A tryptophan on a helix of the target, a bacterial DUF559 domain-containing protein, marks the site for this 73-residue minibinder. Small hydrophobic residues lie beside it, ringed by charged side chains.

Target sequence: MANAFARSLRKSLTQQEAKLWVKLRELKSLGFHFRRQAPIRHIIVDFVSFRDLLVIEVDGGQHNFDEAARKDEARDAFLRGEGFRVLRFWNHEVDRNLNGVMEAVATALGTPTRPA

Starting binder: PESKEIIKKKLKKLGFKQDFSDENIFEKQVNDYIYIFVYESLDGKQHVLVIDNENDEEYDYEIKSVDEVKKLL

Predicted starting complex, target first:
């Protein structure tokens, strides 16, 4: 129950995830609610809207394309079996094209993003 | 009202970095667990978001001037 122990369990938020969270929080004013670092059964997802059944994942890269691809496929199949759609973005997309990432999210939600 | 150039200069002096693709987002990682964002919300107003992963808390509020951010540092 010590704060140091709880802190060690919660230190997985990356800079790209934090930045995307800024934008996802703005969707609350449009009626869309996301949670970050949320459990779905036995896995923790980066972001989820339970009402819209949408999972958003930000990936840092692949170390071994065969094993990483199999793990991603199994994870996605599980989430889709639970009824979720899954959007995946690379860290560099969040870093370099945050507006494009948010357009893809809005398209998945069926809503426009902030006007240009 | 502060111009975007003045806001950028003040925030960079305080150690914030401007987002590459969204010029209205400025970010500072205070430590491994705490991020501070200064951003323009959808209504055009300036906001601060503090993400505190150490205590599993976050705070989001409107500011009238980026000088108010100094209180967080």
């Amino acid at each position: 129950m010590a704060n140091a122990f709880a802190r060690s369990l919660r230190k997985s938020l990356t800079q790209q995830e934090a930045k995307l969270w800024v934008k996802l929080r703005e969707l609350k004013s449009l009626g869309f609610h996301f949670r970050r670092q949320a459990p779905i059964r036995h896995i923790i997802v980066d972001f989820v809207s339970f009402r819209d059944l949408l999972v958003i994942e930000v990936d840092g890269g692949q170390h071994n394309f065969d094993e990483a691809a199999r793990k991603d496929e199994a994870r996605d199949a599980f989430l889709r079996g639970e009824g979720f759609r899954v959007l995946r973005f690379w860290n560099h997309e969040v870093d370099r094209n945050l507006n494009g990432v948010m357009e893809a999210v809005a398209t998945a939600l069926g809503t426009p993003t902030r006007p240009a | 009202p502060e111009s975007k150039e003045i806001i950028k200069k003040k925030l960079k002096k305080l150690g914030f970095k401007q987002d590459f693709s969204d010029e209205n987002i400025f970010e500072k990682q205070v430590n491994d667990y705490i991020y501070i964002f200064v951003y323009e919300s959808l209504d055009g107003k300036q906001h601060v978001l503090v993400i505190d992963n150490e205590n599993d808390e976050e705070y989001d509020y409107e500011i009238k001037s980026v000088d108010e951010v100094k209180k967080l540092l």

The binder lays its β-sheet across that helix, with its Glu58 hydrogen-bonded to the tryptophan, Trp21. Each variant makes one substitution in the parent sequence, meaning the best design so far. All structures and binding outcomes here are computed, not measured.

## Glu40→Thr

Can I order Glu40→Thr without losing binding? Yes, predicted binding holds steady. Either side chain only grazes target Glu26, so there seems little to gain or lose. The parent sequence keeps glutamate.

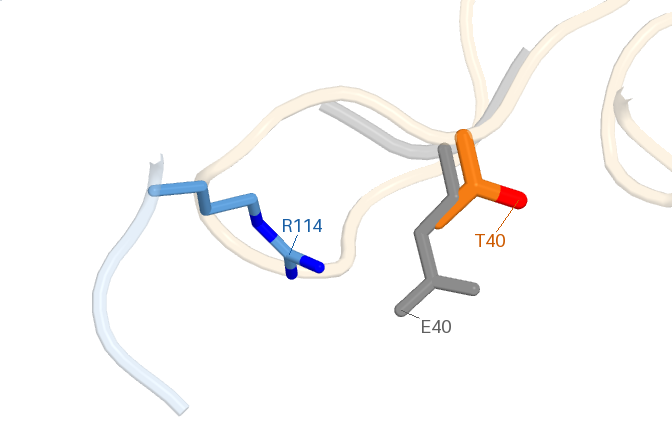
Glu40→Thr is shown with the old side chain in gray, the new one in orange and target Arg114 in blue. Dashes in these pictures mark polar contacts in a single prediction; the text follows the consensus of the predictions, so the two can differ.

## Phe20→Tyr

How does Phe20→Tyr affect affinity? It has no discernible predicted effect. Both rings rest against target Arg96 from a binder loop, and the added hydroxyl finds no new partner. Phenylalanine stays.

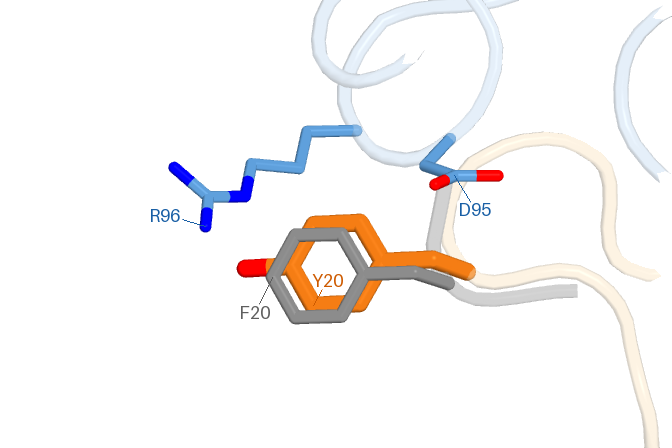
Phe20→Tyr is shown with target Asp95 and Arg96.

## His47→Lys

What's the binding verdict on His47→Lys? Favorable, with much stronger predicted binding. Neither residue, on the binder's third strand, makes steady contact with the target. Elsewhere, the backbone of binder Leu42 gains a hydrogen bond to target Glu26, while binder Asp60 loses its packing against target Arg25. These shifts don't clearly explain so large a gain. Lys47 joins the parent sequence.

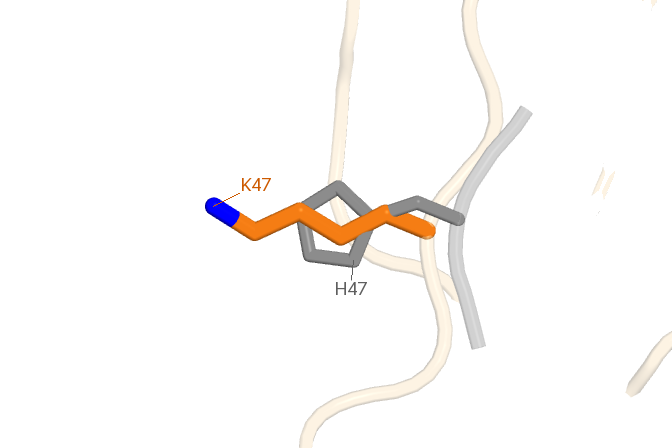
His47→Lys is shown with no target residue close enough to draw.

## Ser21→Asn

Is binding diminished in the Ser21→Asn variant? Yes, predicted binding falls sharply. In the parent sequence, this loop serine brushes target Val94, Asp95, Arg96, Leu98 and Asn99. The variant cannot be placed reliably on the target. Perhaps the larger amide lacks room here. Serine stays.

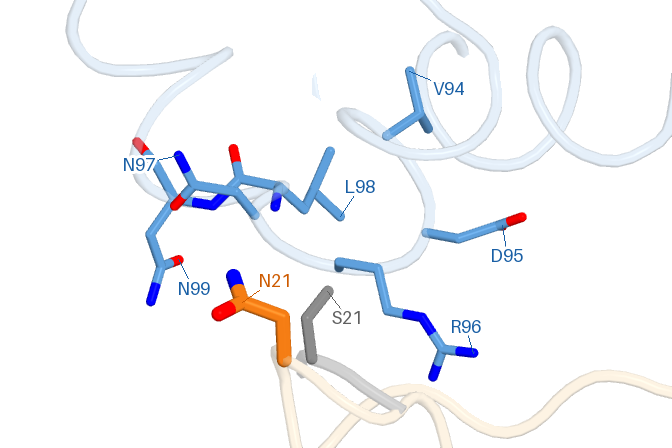
Ser21→Asn is shown with target residues Val94 through Asn99.

## Glu27→His

Does Glu27→His weaken or strengthen binding? It greatly weakens predicted binding. From the binder's first strand, both residues lie against target Gln15 and hydrogen-bond to it, so the contacts don't explain the drop. Losing a negative charge near target Lys19 may contribute. Glutamate is retained.

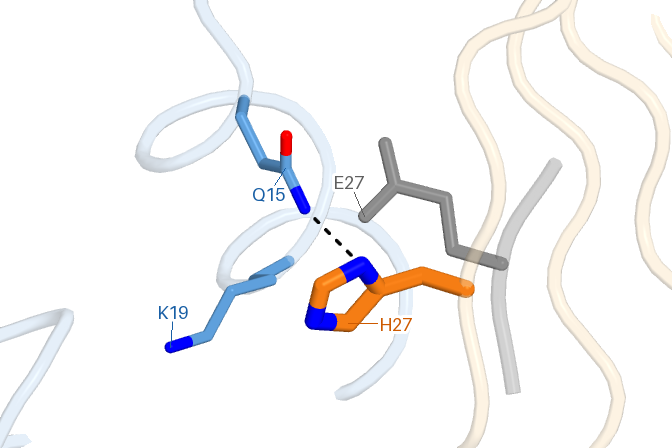
Glu27→His is shown with target Gln15 and Lys19.

## Phe37→Met

Is Phe37→Met likely to hurt the interaction? Yes, it is predicted to hurt badly. This second-strand ring covers Ala18, Lys19 and Val22 on the target helix, whereas the methionine variant has no dependable modelled position. A flexible chain is probably a poor replacement for a broad, rigid face, even though both are hydrophobic. The ring stays.

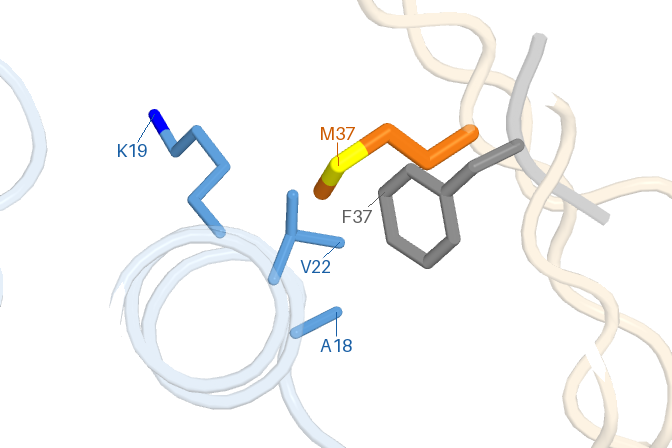
Phe37→Met is shown with target Ala18, Lys19 and Val22.

## Asn53→Tyr

Can I order Asn53→Tyr without worrying about binding? No, binding is expected to drop steeply. The loop asparagine touches target Leu13 and hydrogen-bonds to target Arg36. With tyrosine, the arrangement of the complex becomes uncertain, possibly because a bulky ring cannot fit where the compact amide does. The parent sequence is unchanged.

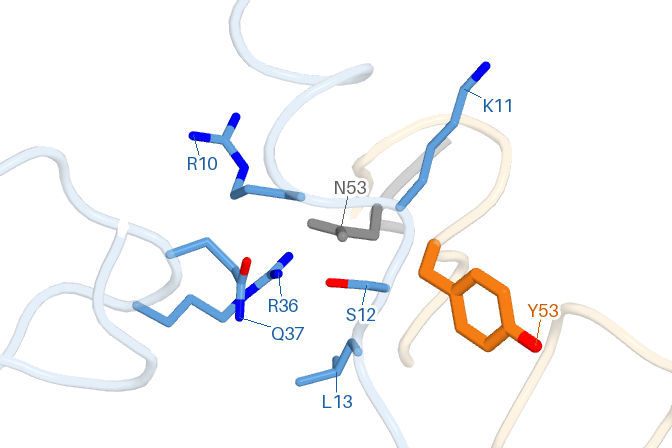
Asn53→Tyr is shown with target Arg10 through Leu13, Arg36 and Gln37.

## Tyr35→Phe

What does Tyr35→Phe do to affinity? Predicted affinity stays about the same. Removing the hydroxyl from this second-strand residue costs hydrogen bonds to the target backbone at Leu13 and Gln15, but the ring still meets target Thr14, Gln15 and Ala18. Binder Ser21 gains a hydrogen bond to the backbone of target Asn99, which may help compensate. Tyrosine remains.

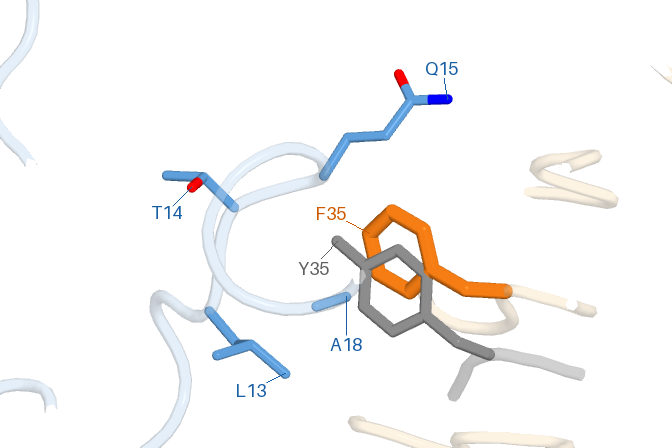
Tyr35→Phe is shown with target Leu13, Thr14, Gln15 and Ala18.

## Glu54→Lys

What's the verdict on Glu54→Lys? Favorable, with stronger predicted binding. This loop position gives up a salt bridge to target Arg7, and lysine finds no lasting partner. Elsewhere, binder Asp19 gains contact with target Leu98, binder Asn53 meets target Ser12, and binder Ser21 hydrogen-bonds to the backbone of target Asn99. Binder Tyr35, meanwhile, lets go of target Leu13. The benefit may come from the binder settling differently. Lys54 is carried forward.

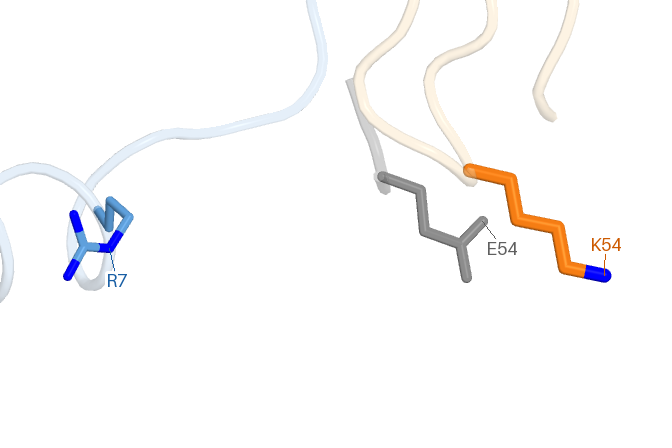
Glu54→Lys is shown with target Arg7.

## Tyr39→Thr

Is binding diminished with Tyr39→Thr? Yes, it is predicted to be weaker. Tyrosine reaches from the second strand to lie against target Val22 and Glu26, which the shorter threonine hardly reaches. Binder Leu42 also loses its hold on Glu26, suggesting that the ring supports the neighboring loop. Tyrosine is kept.

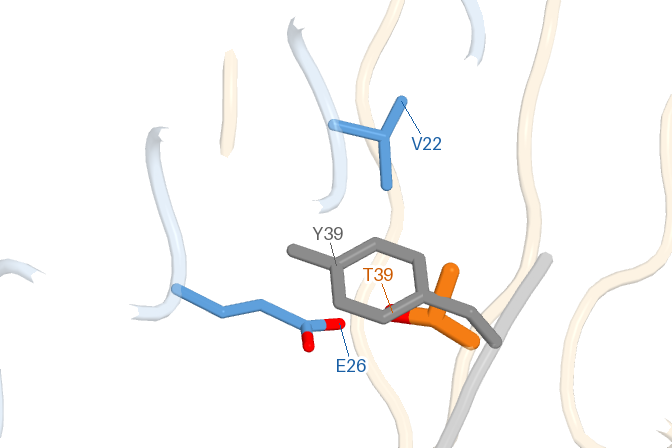
Tyr39→Thr is shown with target Val22 and Glu26.

## Leu42→Tyr

Does Leu42→Tyr weaken or strengthen binding? Neither, as modelled binding is steady. Tyrosine preserves this loop's contacts with target Glu26 and Leu30, extends to target Arg114 and Pro115, and hydrogen-bonds to the backbone of target Thr113. A larger interface is not automatically a better one, and leucine stays.

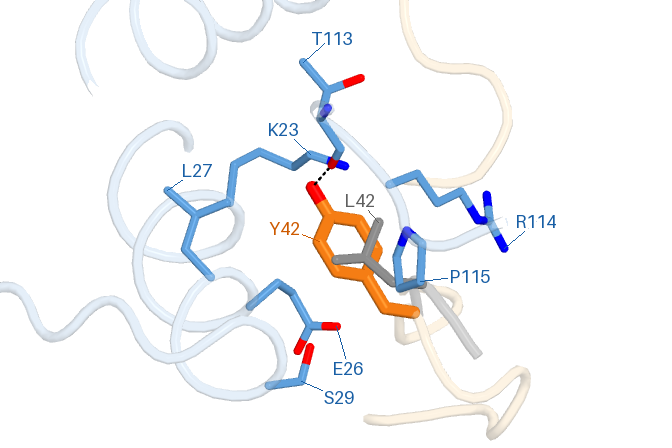
Leu42→Tyr is shown with target residues including Glu26, Thr113, Arg114 and Pro115.

## Asp19→His

Is Asp19→His likely to harm the interaction? Yes, the predicted loss is large. The loop aspartate forms a salt bridge with target Lys19 and sits against target Leu98. The histidine variant yields no trustworthy complex, plausibly because a mostly neutral ring cannot replace that charge pairing. Aspartate remains.

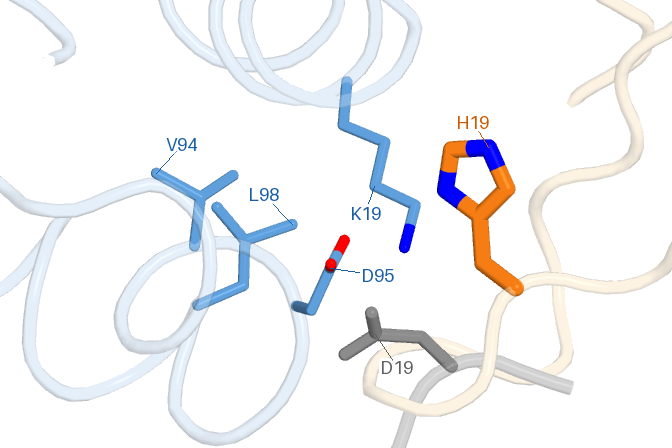
Asp19→His is shown with target Lys19, Val94, Asp95 and Leu98.

## Ile25→Leu

Can I order Ile25→Leu without sacrificing binding? Yes, binding is predicted to improve. This first-strand side chain shifts its contact from target Lys23 to target Lys19, while binder Tyr35 and Ile51 both gain contact with target Ala18. Moving the side chain's branch point outward may let the sheet sit more snugly on the helix. Leu25 enters the parent sequence.

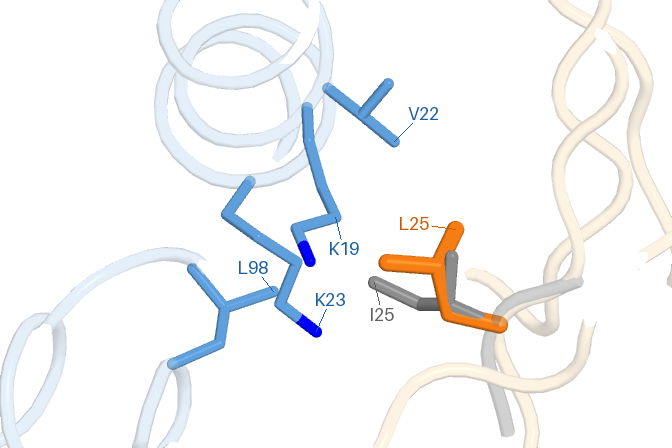
Ile25→Leu is shown with target Lys19, Val22, Lys23 and Leu98.

## Phe37→Val

What effect does Phe37→Val have on affinity? Computed affinity decreases greatly. Valine still touches target Val22 but loses the ring's contacts with target Ala18 and Lys19, and binder Glu27 switches from target Gln15 to Lys19. Together with the methionine variant, this suggests that the patch needs a ring's breadth. Phenylalanine is retained.

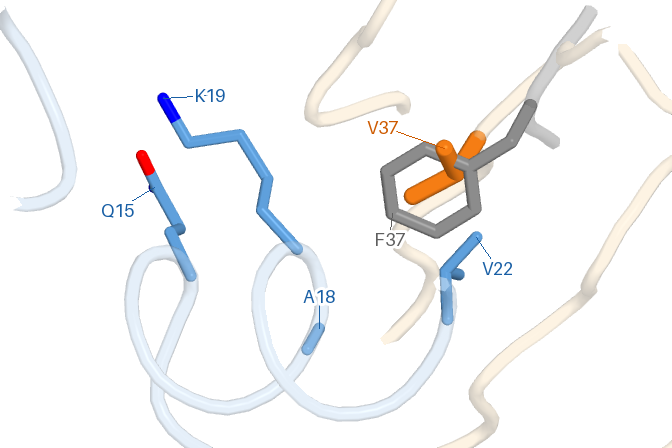
Phe37→Val is shown with target Gln15, Ala18, Lys19 and Val22.

## Phe20→Trp

What's the binding verdict on Phe20→Trp? Indifferent, with no real predicted change. Tryptophan leans on target Arg96 as phenylalanine and tyrosine do, so the smallest of these rings apparently suffices. The parent sequence keeps it.

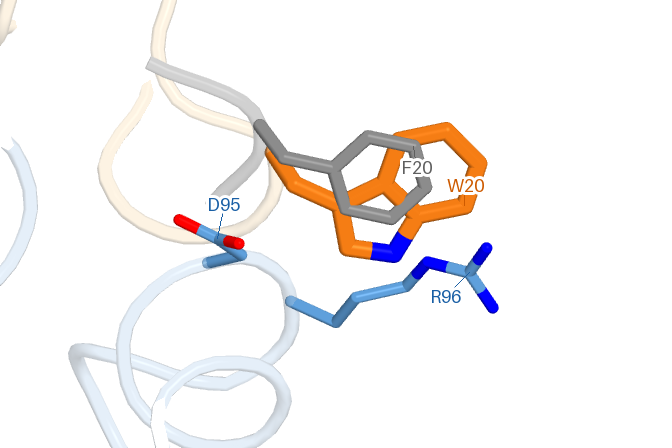
Phe20→Trp is shown with target Asp95 and Arg96.

## Asp22→His

Is binding diminished in the Asp22→His variant? Yes, it is predicted to be far weaker. This loop position trades a salt bridge with target Lys23 for hydrogen bonds to target Lys23 and Asn99, and binder Ser21 loses its packing against Asn99. The new bonds probably cannot make up for the missing charge. Aspartate stays.

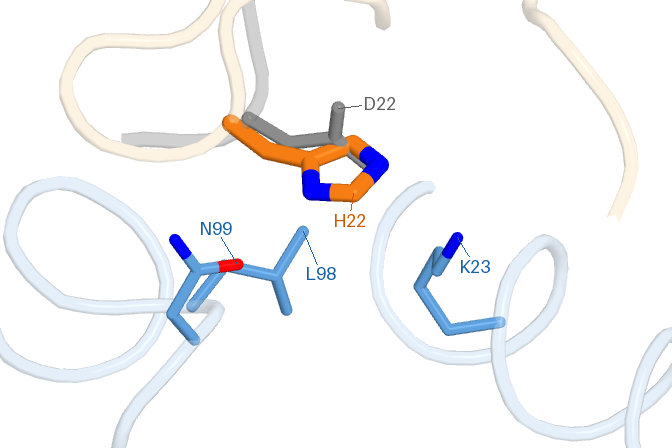
Asp22→His is shown with target Lys23, Leu98 and Asn99.

## What this target wants

The best design carries Ile25→Leu + His47→Lys + Glu54→Lys and is predicted to bind far better than the starting binder.

Its sequence: PESKEIIKKKLKKLGFKQDFSDENLFEKQVNDYIYIFVYESLDGKQKVLVIDNKNDEEYDYEIKSVDEVKKLL

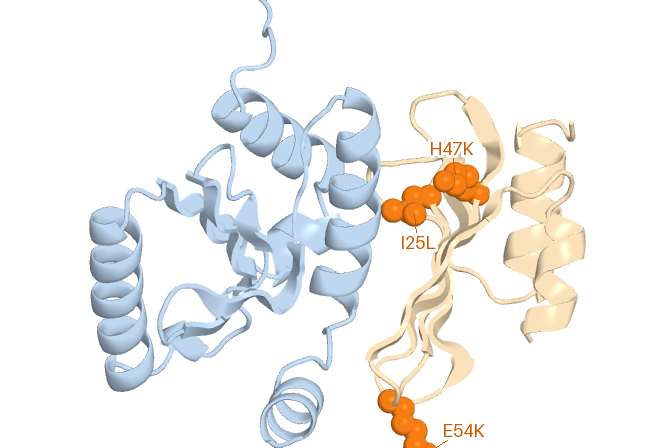
The whole final complex is shown with the target in pale blue, the binder in pale orange and the side chains that differ from the start as orange spheres.

The predictions favor an aromatic face over target Ala18 and Val22, supplied by binder Phe37 and Tyr39, with leucine at position 25 alongside. Around it they favor acids: binder Asp19 and Asp22 pair with target Lys19 and Lys23, and binder Glu27 hydrogen-bonds to target Gln15. Binder Asp56, Glu58 and Asp60 engage the patch formed by target Arg25 and Arg36, though no variant tests them.

Compact polar residues are favored at binder positions 21 and 53, close to the target backbone. Lysine is favored at binder positions 47 and 54, apparently for indirect reasons. The binder tolerates other aromatic rings at 20, phenylalanine at 35, threonine at 40 and tyrosine at 42, without predicted gain. The predictions argue against removing its rings at 37 and 39, enlarging Ser21 or Asn53, or replacing the acids at 19, 22 and 27 with histidine.